# Side-chain substitutions in a minibinder against an Alcanivoracaceae flagellar protein

The target was a flagellar protein from Alcanivoracaceae.

Target sequence: MTDATDARDGKAVSPERVLVAYELLLTRSLRMLASARAQDWDALVDEQTRYVMEVEWLARHEQSVALPLDAVERKAVLLARMLENEREVRACLTARRDELGQLLGTSMRQRELGRAYRPRRPLPVDIHPLFDPDKP

Starting binder sequence: MIEEITKFIVEKAKTKSAEEVAKEINKEYPEADDDDLALAVLQASEILGPGSELKMILIGRLILFYKVLKKN

The two are predicted to dock like this:
Amino acid sequence: MTDATDARDGKAVSPERVLVAYELLLTRSLRMLASARAQDWDALVDEQTRYVMEVEWLARHEQSVALPLDAVERKAVLLARMLENEREVRACLTARRDELGQLLGTSMRQRELGRAYRPRRPLPVDIHPLFDPDKP
Amino acid sequence: MIEEITKFIVEKAKTKSAEEVAKEINKEYPEADDDDLALAVLQASEILGPGSELKMILIGRLILFYKVLKKN
């Protein structure tokens, strides 16, 4: 039971390892962007799977690491670049969704069209012009 | 709706993977607007604080990803 030495690096997550993970994720995000722009959806799916696992690793380990100021600044730069790539990947996915909606013809995005004009009982039944049985 | 989805993300993301959270969001809120979903993810990121930004971005992307690409 080595109280001090046991805590030295048993978790083995260093600021440098965190930054390497961010740099690898930036590289994947660039590949994902290239795949999305080429409409290579199979390649995008493959990269996404790896990206997800690396993000989850960071989410579990990063909070236990105290990053020095220069590492915090580097991380911010990497995140900003990934956010730029994310915006473009998202735009590609949105365009793909719109394209699929057009191809299906039924457009699940009939959006509120039917909802806005689907009254339960819009018209009363005041349609008896022959309402007067003894009318002259 | 945005606040309800935000709370959903904050609670689920503490213990579940980004993939699980995104799939649950699409099941629970299948008709949620993409803009509302994006805002809810952003708000959840603010609540969860530093260290969660990348996971929240990923959740937002996975929500759209599963709607668009037929990943089984």

All structures and effects on binding described here were predicted by computation, and none was measured.

## The nonpolar face of helix 4

The first mutant changed Phe65 to Met in helix 4 of the binder, and computed binding went up. The phenylalanine had rested against target Leu44, Val45 and Gln48; methionine kept these neighbors and also reached Leu93. Its flexible chain may have adapted more readily to this largely nonpolar patch. The mutant became the best design so far.

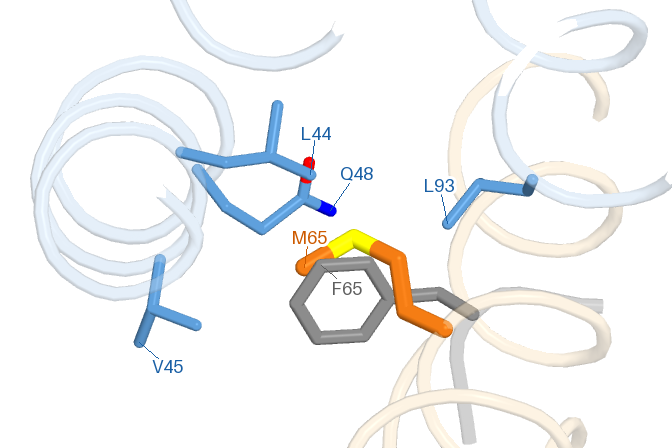
Binder Phe65 to Met, with the old side chain in gray, the new one in orange, and target Leu44, Val45, Gln48 and Leu93 in blue. These views use one predicted model apiece and draw its polar contacts as dashes; a bond that most other predictions lack is treated as absent in the text.

Changing the adjacent Leu64 to Ile left the ranking essentially unchanged. Leucine had touched target Arg90 and Leu93, whereas its isomer retained only Leu93, suggesting that the contact with Arg90 contributed little. Leu64 was kept.

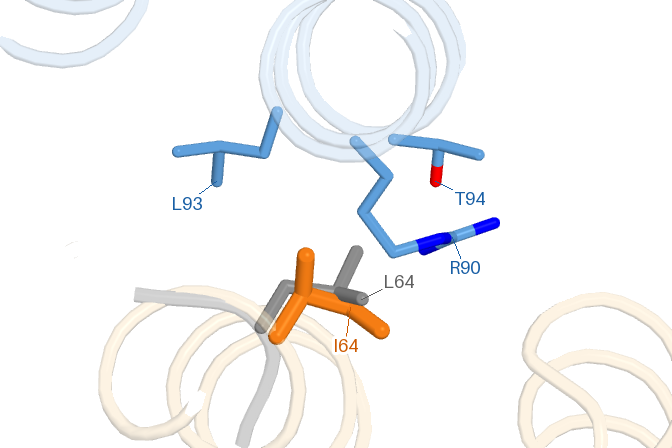
Binder Leu64 to Ile, near target Arg90, Leu93 and Thr94.

A mutant combining Ile57 to Leu and Leu69 to Lys, both in helix 4, ranked far lower and was discarded. Ile57 had lain against target Leu83 and Glu86, and Leu69 against Trp41 and Leu93. The mutant could not be placed reliably on the target, so its contacts were unknown. Altered branching at position 57 or a charge beside nonpolar residues at position 69 could have been responsible.

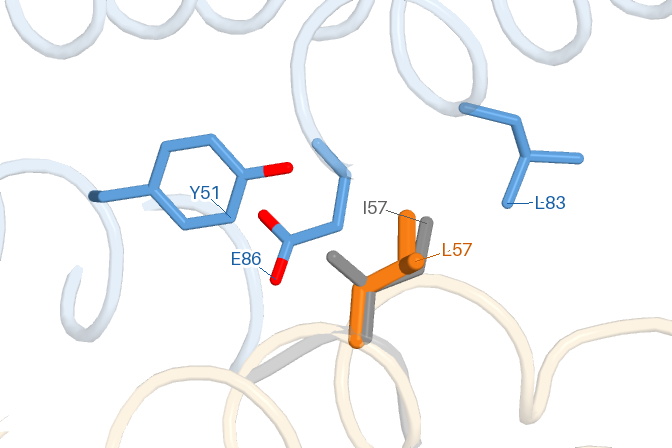
Binder Ile57 to Leu, with the mutant superimposed on the earlier pose beside target Tyr51, Leu83 and Glu86.

With Asp34 to Asn in helix 3 and Val68 to Gln in helix 4, computed binding went down sharply. Asp34 had formed a salt bridge with target Arg97 and a backbone hydrogen bond with Arg90, while Val68 had sat against Leu93, Arg96 and Arg97. Again, no dependable binding geometry emerged. Neutralizing the aspartate and making the valine site polar were both plausible costs, but they were not tested separately. Neither substitution was retained.

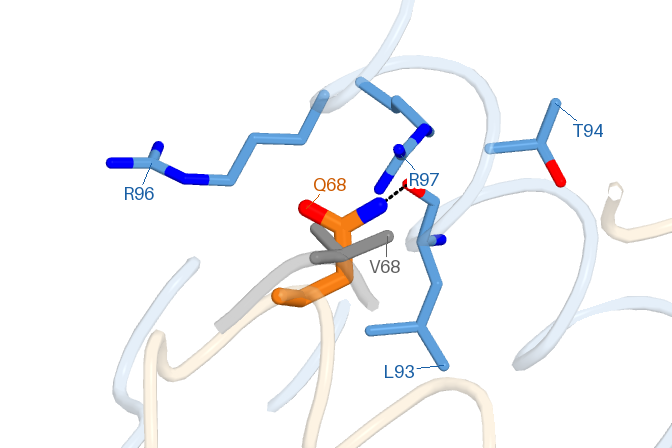
Binder Val68 to Gln, with target Leu93, Thr94, Arg96 and Arg97.

## The region around target Glu86 and Arg90

The calculation favored the next substitution, Ile57 to Ala in helix 4. Alanine stayed against target Glu86 but gave up Leu83, which binder Glu53 now touched. Binder Arg61 gained contact with target Val89 and Leu93, while binder Leu54 lost Tyr22 and Leu25. The smaller side chain may have let the helix settle differently on the target. This mutant, carrying Ala57 and Met65, became the best design so far.

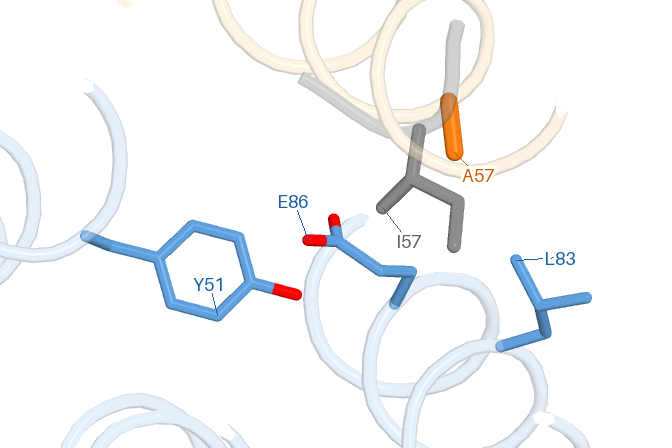
Binder Ile57 to Ala, beside target Tyr51, Leu83 and Glu86.

One helical turn along, Arg61 to Tyr ranked lower and was not kept. Arginine had made a salt bridge with target Glu86 and a hydrogen bond with Gln48, while lying along Val89, Arg90 and Leu93. Tyrosine preserved the hydrogen bond and reached Met32 and Leu44, but lost Glu86 and Arg90. Binder Met65 also parted from target Leu44, Val45 and Gln48. The ring's new contacts apparently could not repay the loss of the charge pair and the disturbance nearby.

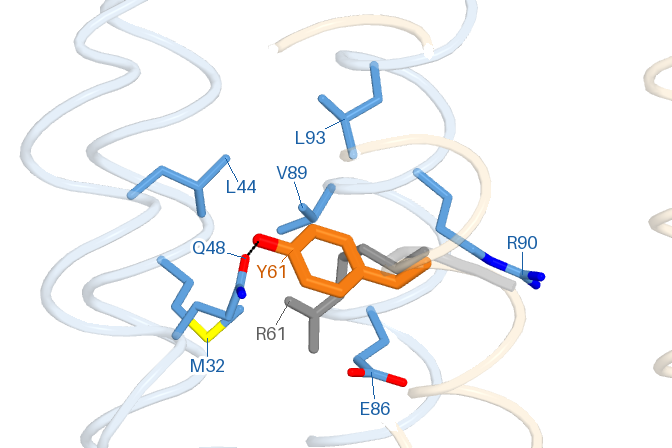
Binder Arg61 to Tyr, among target Met32, Leu44, Gln48, Glu86, Val89, Arg90 and Leu93.

Glu53 to Pro, Gly60 to Ala, Leu64 to Ile and Leu69 to Lys were introduced together in helix 4, and the calculation disfavored the combination. Pro53 added target Leu79 to the existing contact with Leu83, Ala60 met Arg90 more fully than glycine had, and Ile64 lost Arg90. Lys69 made no persistent contact where leucine had touched Trp41 and Leu93. Both mutants containing Lys69 had now ranked lower, which cast suspicion on that charge without isolating it. The set was dropped.

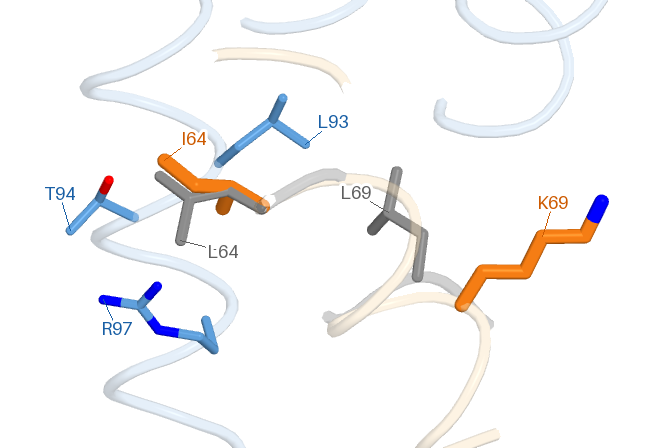
Binder Leu64 to Ile and Leu69 to Lys, with the old binder superimposed on the new pose near target Leu93, Thr94 and Arg97.

Leu64 to Ile was then tested alone in the Ala57 background, and computed binding held steady. Where leucine had leaned on target Arg90 and Leu93, isoleucine only grazed these residues and Thr94. Binder Lys67 also ceased to lie near the like-charged target Arg97. Either close packing here mattered little or reduced repulsion offset its loss. Leucine remained.

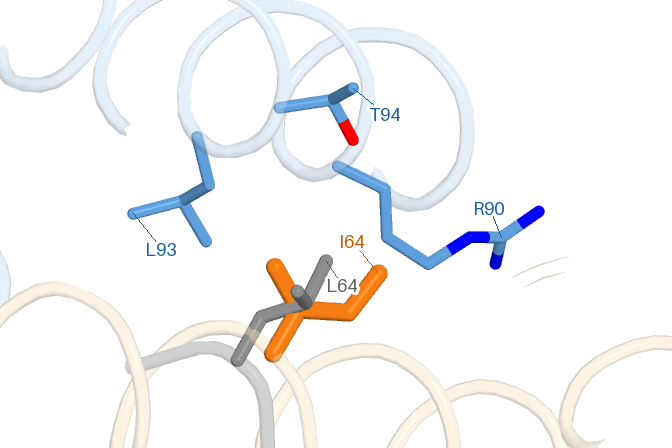
Binder Leu64 to Ile, shown against target Arg90, Leu93 and Thr94.

## The flanks of the interface

Val68 to Leu, toward the end of helix 4, ranked level with the best design so far and was not adopted. Valine touched target Arg96 and Arg97 in this background, and the longer leucine added Leu93. The proximity of binder Lys67 to target Arg97 again disappeared. The site seemed to accept a larger nonpolar side chain without rewarding it.

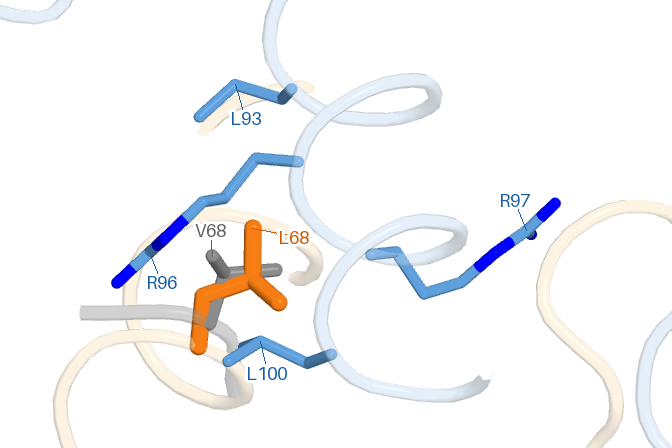
Binder Val68 to Leu, with the old binder superimposed on the new pose beside target Leu93, Arg96, Arg97 and Leu100.

The next mutant joined Ala18 to Val and Glu19 to Asn in helix 2 with Glu53 to Pro and Lys67 to Arg in helix 4, and its rank hardly moved. Val18 gained contact with target Val52 and a backbone hydrogen bond to Glu56, which alanine had only brushed. Conversely, Asn19 loosened the contact with Val52, and Pro53 that with Leu83. Arg67 had no steady partner, whereas lysine had been near target Arg97. Small gains and losses may have cancelled, and none of the substitutions was carried forward.

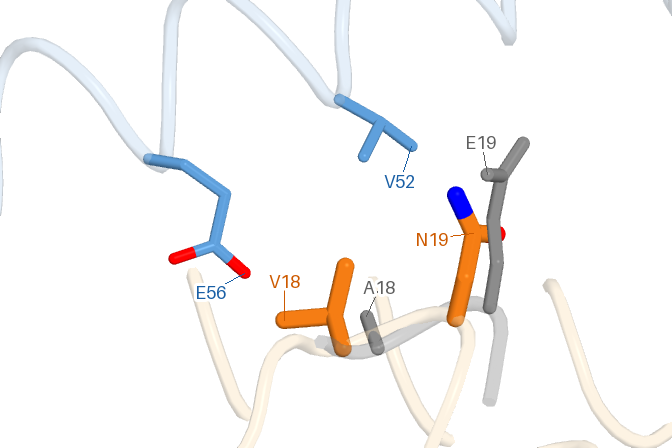
Binder Ala18 to Val and Glu19 to Asn, next to target Val52 and Glu56.

## The center, between target Gln48 and Glu86

Computed binding went down when Ala38 to Gly in helix 3 was combined with Glu53 to Ile, Arg61 to Tyr and Leu69 to Ile in helix 4. Position 38 had no lasting target contact in either form, Ile53 kept target Leu83, and Ile69 kept Trp41 but lost Leu93. Tyr61 hydrogen-bonded to Gln48 and touched Glu86, but could not form the salt bridge. Binder Ala57 also lost Glu86, and Met65 lost Leu44. The result agreed with that of Tyr61 alone, although the other substitutions, including a helix-weakening glycine, may have contributed. The mutant was set aside.

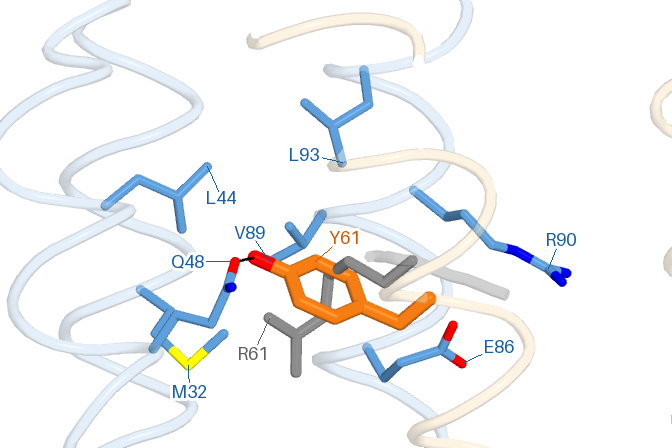
Binder Arg61 to Tyr, surrounded by target residues including Met32, Gln48, Glu86, Val89 and Leu93.

Arg61 to Ser, made on its own, was disfavored by the calculation. Serine hydrogen-bonded to target Glu86 and touched Arg90, but did not reach Gln48, Val89 or Leu93. Binder Glu53 gained target Leu79, and Met65 once more lost Leu44. Since neither a large aromatic nor a small polar residue could replace it, arginine probably suited this site through its combination of length and positive charge. It was retained.

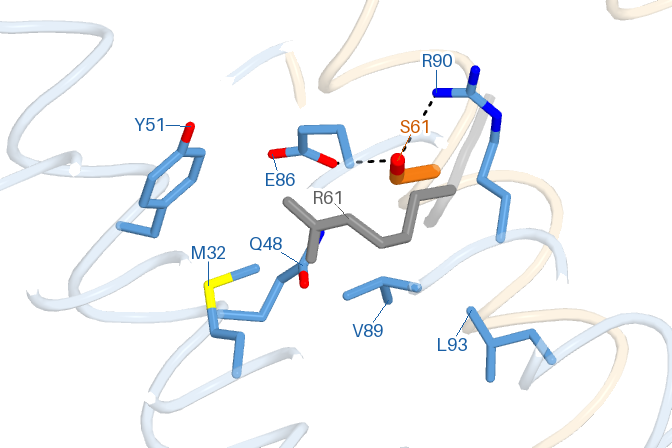
Binder Arg61 to Ser, with target Met32, Gln48, Tyr51, Glu86, Val89, Arg90 and Leu93.

A mutant pairing Gly60 to Ala with Met65 to Phe, both in helix 4, ranked higher and became the best design so far. Alanine rested on target Arg90, which glycine had scarcely reached, and the restored phenylalanine touched Leu44, Val45, Gln48 and Leu93, as methionine had. Elsewhere, binder Glu53 gained target Leu79 and Glu19 lost Val52. Alanine may have helped by adding a methyl group and steadying the helix, while phenylalanine now reached Leu93, unlike in the starting design. Neither could be credited alone, but the earlier preference for methionine may have depended on its surroundings.

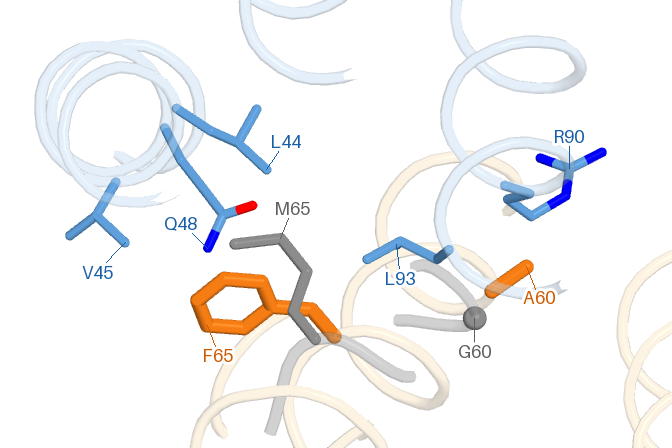
Binder Met65 to Phe and Gly60 to Ala, against target Leu44, Val45, Gln48, Arg90 and Leu93.

## The binder's C terminus and periphery

At the binder's C terminus, Asn72 to Gln made no appreciable difference to computed binding. Neither amide engaged the target consistently, and a new contact between binder Leu64 and target Thr94 brought no evident benefit. The best design so far was unchanged.

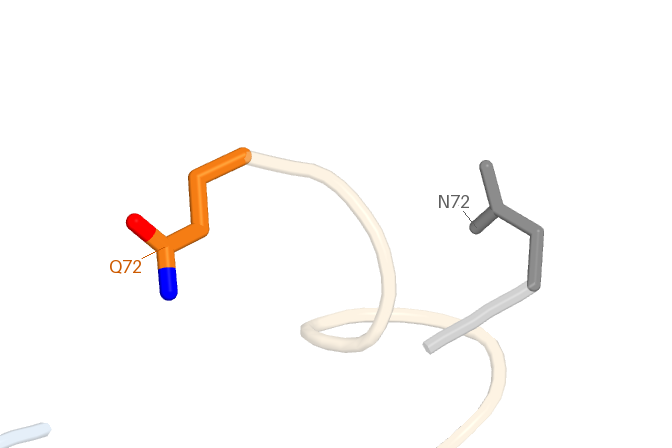
Binder Asn72 to Gln, with the old binder superimposed on the new pose and no target residue close enough to draw.

Tyr29 to Phe in a loop, Leu37 to Lys in helix 3, Lys71 to Leu in helix 4 and Asn72 to Gln were then made together, and computed binding went up. None of the original residues had held a stable target contact, and Phe29 and Lys37 made none either. Leu71, however, met target Leu100, and Gln72 hydrogen-bonded to Arg96. Binder Leu64 gained target Thr94 and Val68 gained Leu93, whereas binder Glu53 lost Leu79 and Leu69 lost Trp41 and Leu93.

Extending the helix's nonpolar face to target Leu100 was a plausible explanation. Gln72 had been neutral alone, so any benefit from it probably depended on its companions, and effects of positions 29 and 37 on the binder's fold could not be excluded. All four substitutions were carried forward.

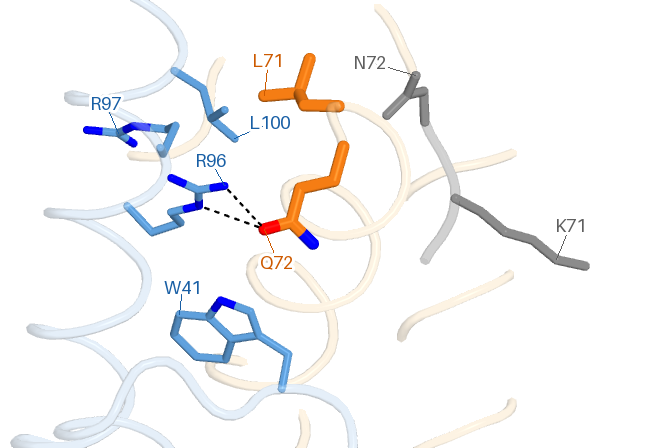
Binder Lys71 to Leu and Asn72 to Gln, with the old binder superimposed on the new pose near target Trp41, Arg96, Arg97 and Leu100.

The calculation was indifferent to Asp36 to Gln in helix 3. Neither side chain maintained contact with the target, consistent with this charge playing little part in the interface. Asp36 stayed.

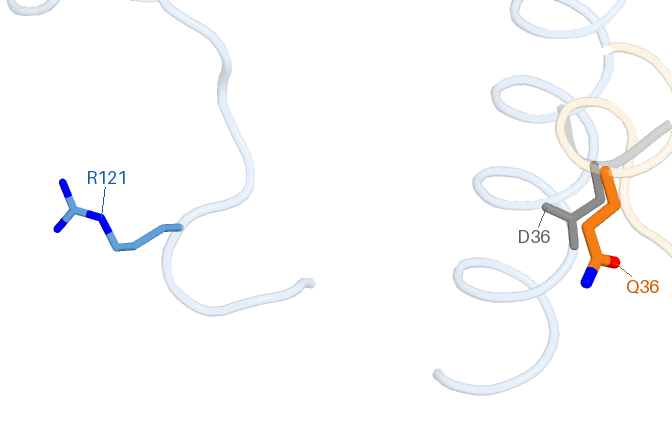
Binder Asp36 to Gln, shown with target Arg121.

Ser17 to Thr, in the loop before helix 2, ranked about the same as the best design so far and was not kept. Threonine lay against target Glu56, which serine had only skimmed, and binder Thr15 gained a backbone hydrogen bond with target Arg60. These added contacts did not account for the unchanged rank.

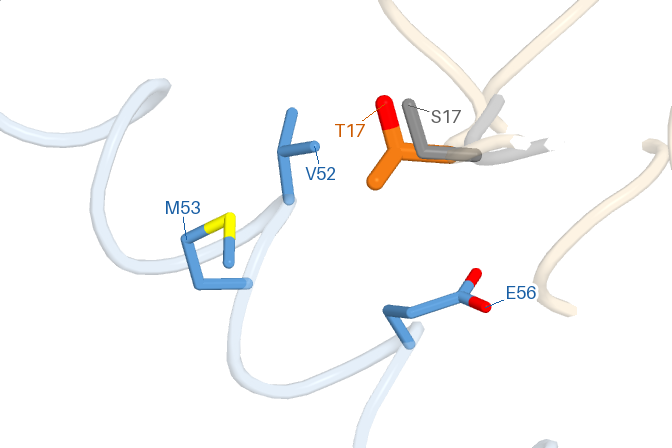
Binder Ser17 to Thr, near target Val52, Met53 and Glu56.

## The interface as a whole

The best design overall carried Tyr29 to Phe, Leu37 to Lys, Ile57 to Ala, Gly60 to Ala, Lys71 to Leu and Asn72 to Gln, with position 65 returned to phenylalanine. It ranked far higher than the starting design, and its interface was predicted with confidence.

Final binder sequence: MIEEITKFIVEKAKTKSAEEVAKEINKEFPEADDDDKALAVLQASEILGPGSELKMALIARLILFYKVLKLQ

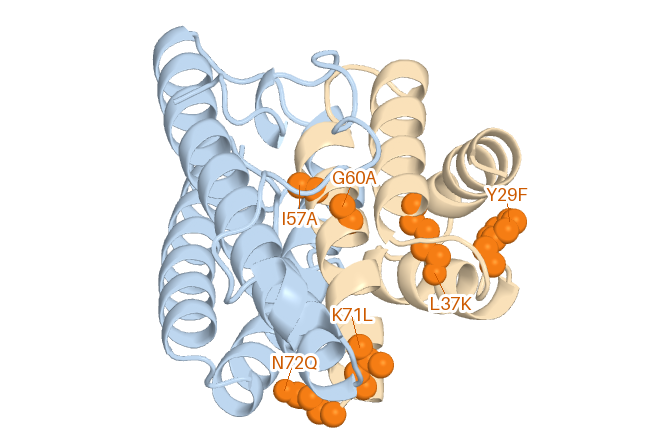
The final complex, with the target in pale blue, the binder in pale orange and side chains that differ from the start as orange spheres.

The predictions favored an interface carried by binder helix 4 and centered on Arg61, whose long, charged side chain paired with target Glu86 and hydrogen-bonded to Gln48. Around it they favored nonpolar residues: Phe or Met at position 65 against target Leu44, Val45 and Leu93, Leu or Ile at 64, and Val or Leu at 68. Small side chains suited position 57 and possibly 60, with alanine tested alone only at 57. Leu71 and Gln72, facing target Leu100 and Arg96, were favored as part of a group.

The modelled interface also included binder Leu54, Leu58 and Leu62, and salt bridges from binder Lys55 to target Glu56 and from binder Asp34 to target Arg97, although none of these was tested individually. Additional contacts around binder positions 17 and 18 brought no evident gain in computed binding.

The clearest change to avoid, according to the predictions, was replacing Arg61 with a neutral residue such as Tyr or Ser. They also argued strongly against Asn34 together with Gln68, and against Leu57 together with Lys69, without establishing which member of each pair was responsible.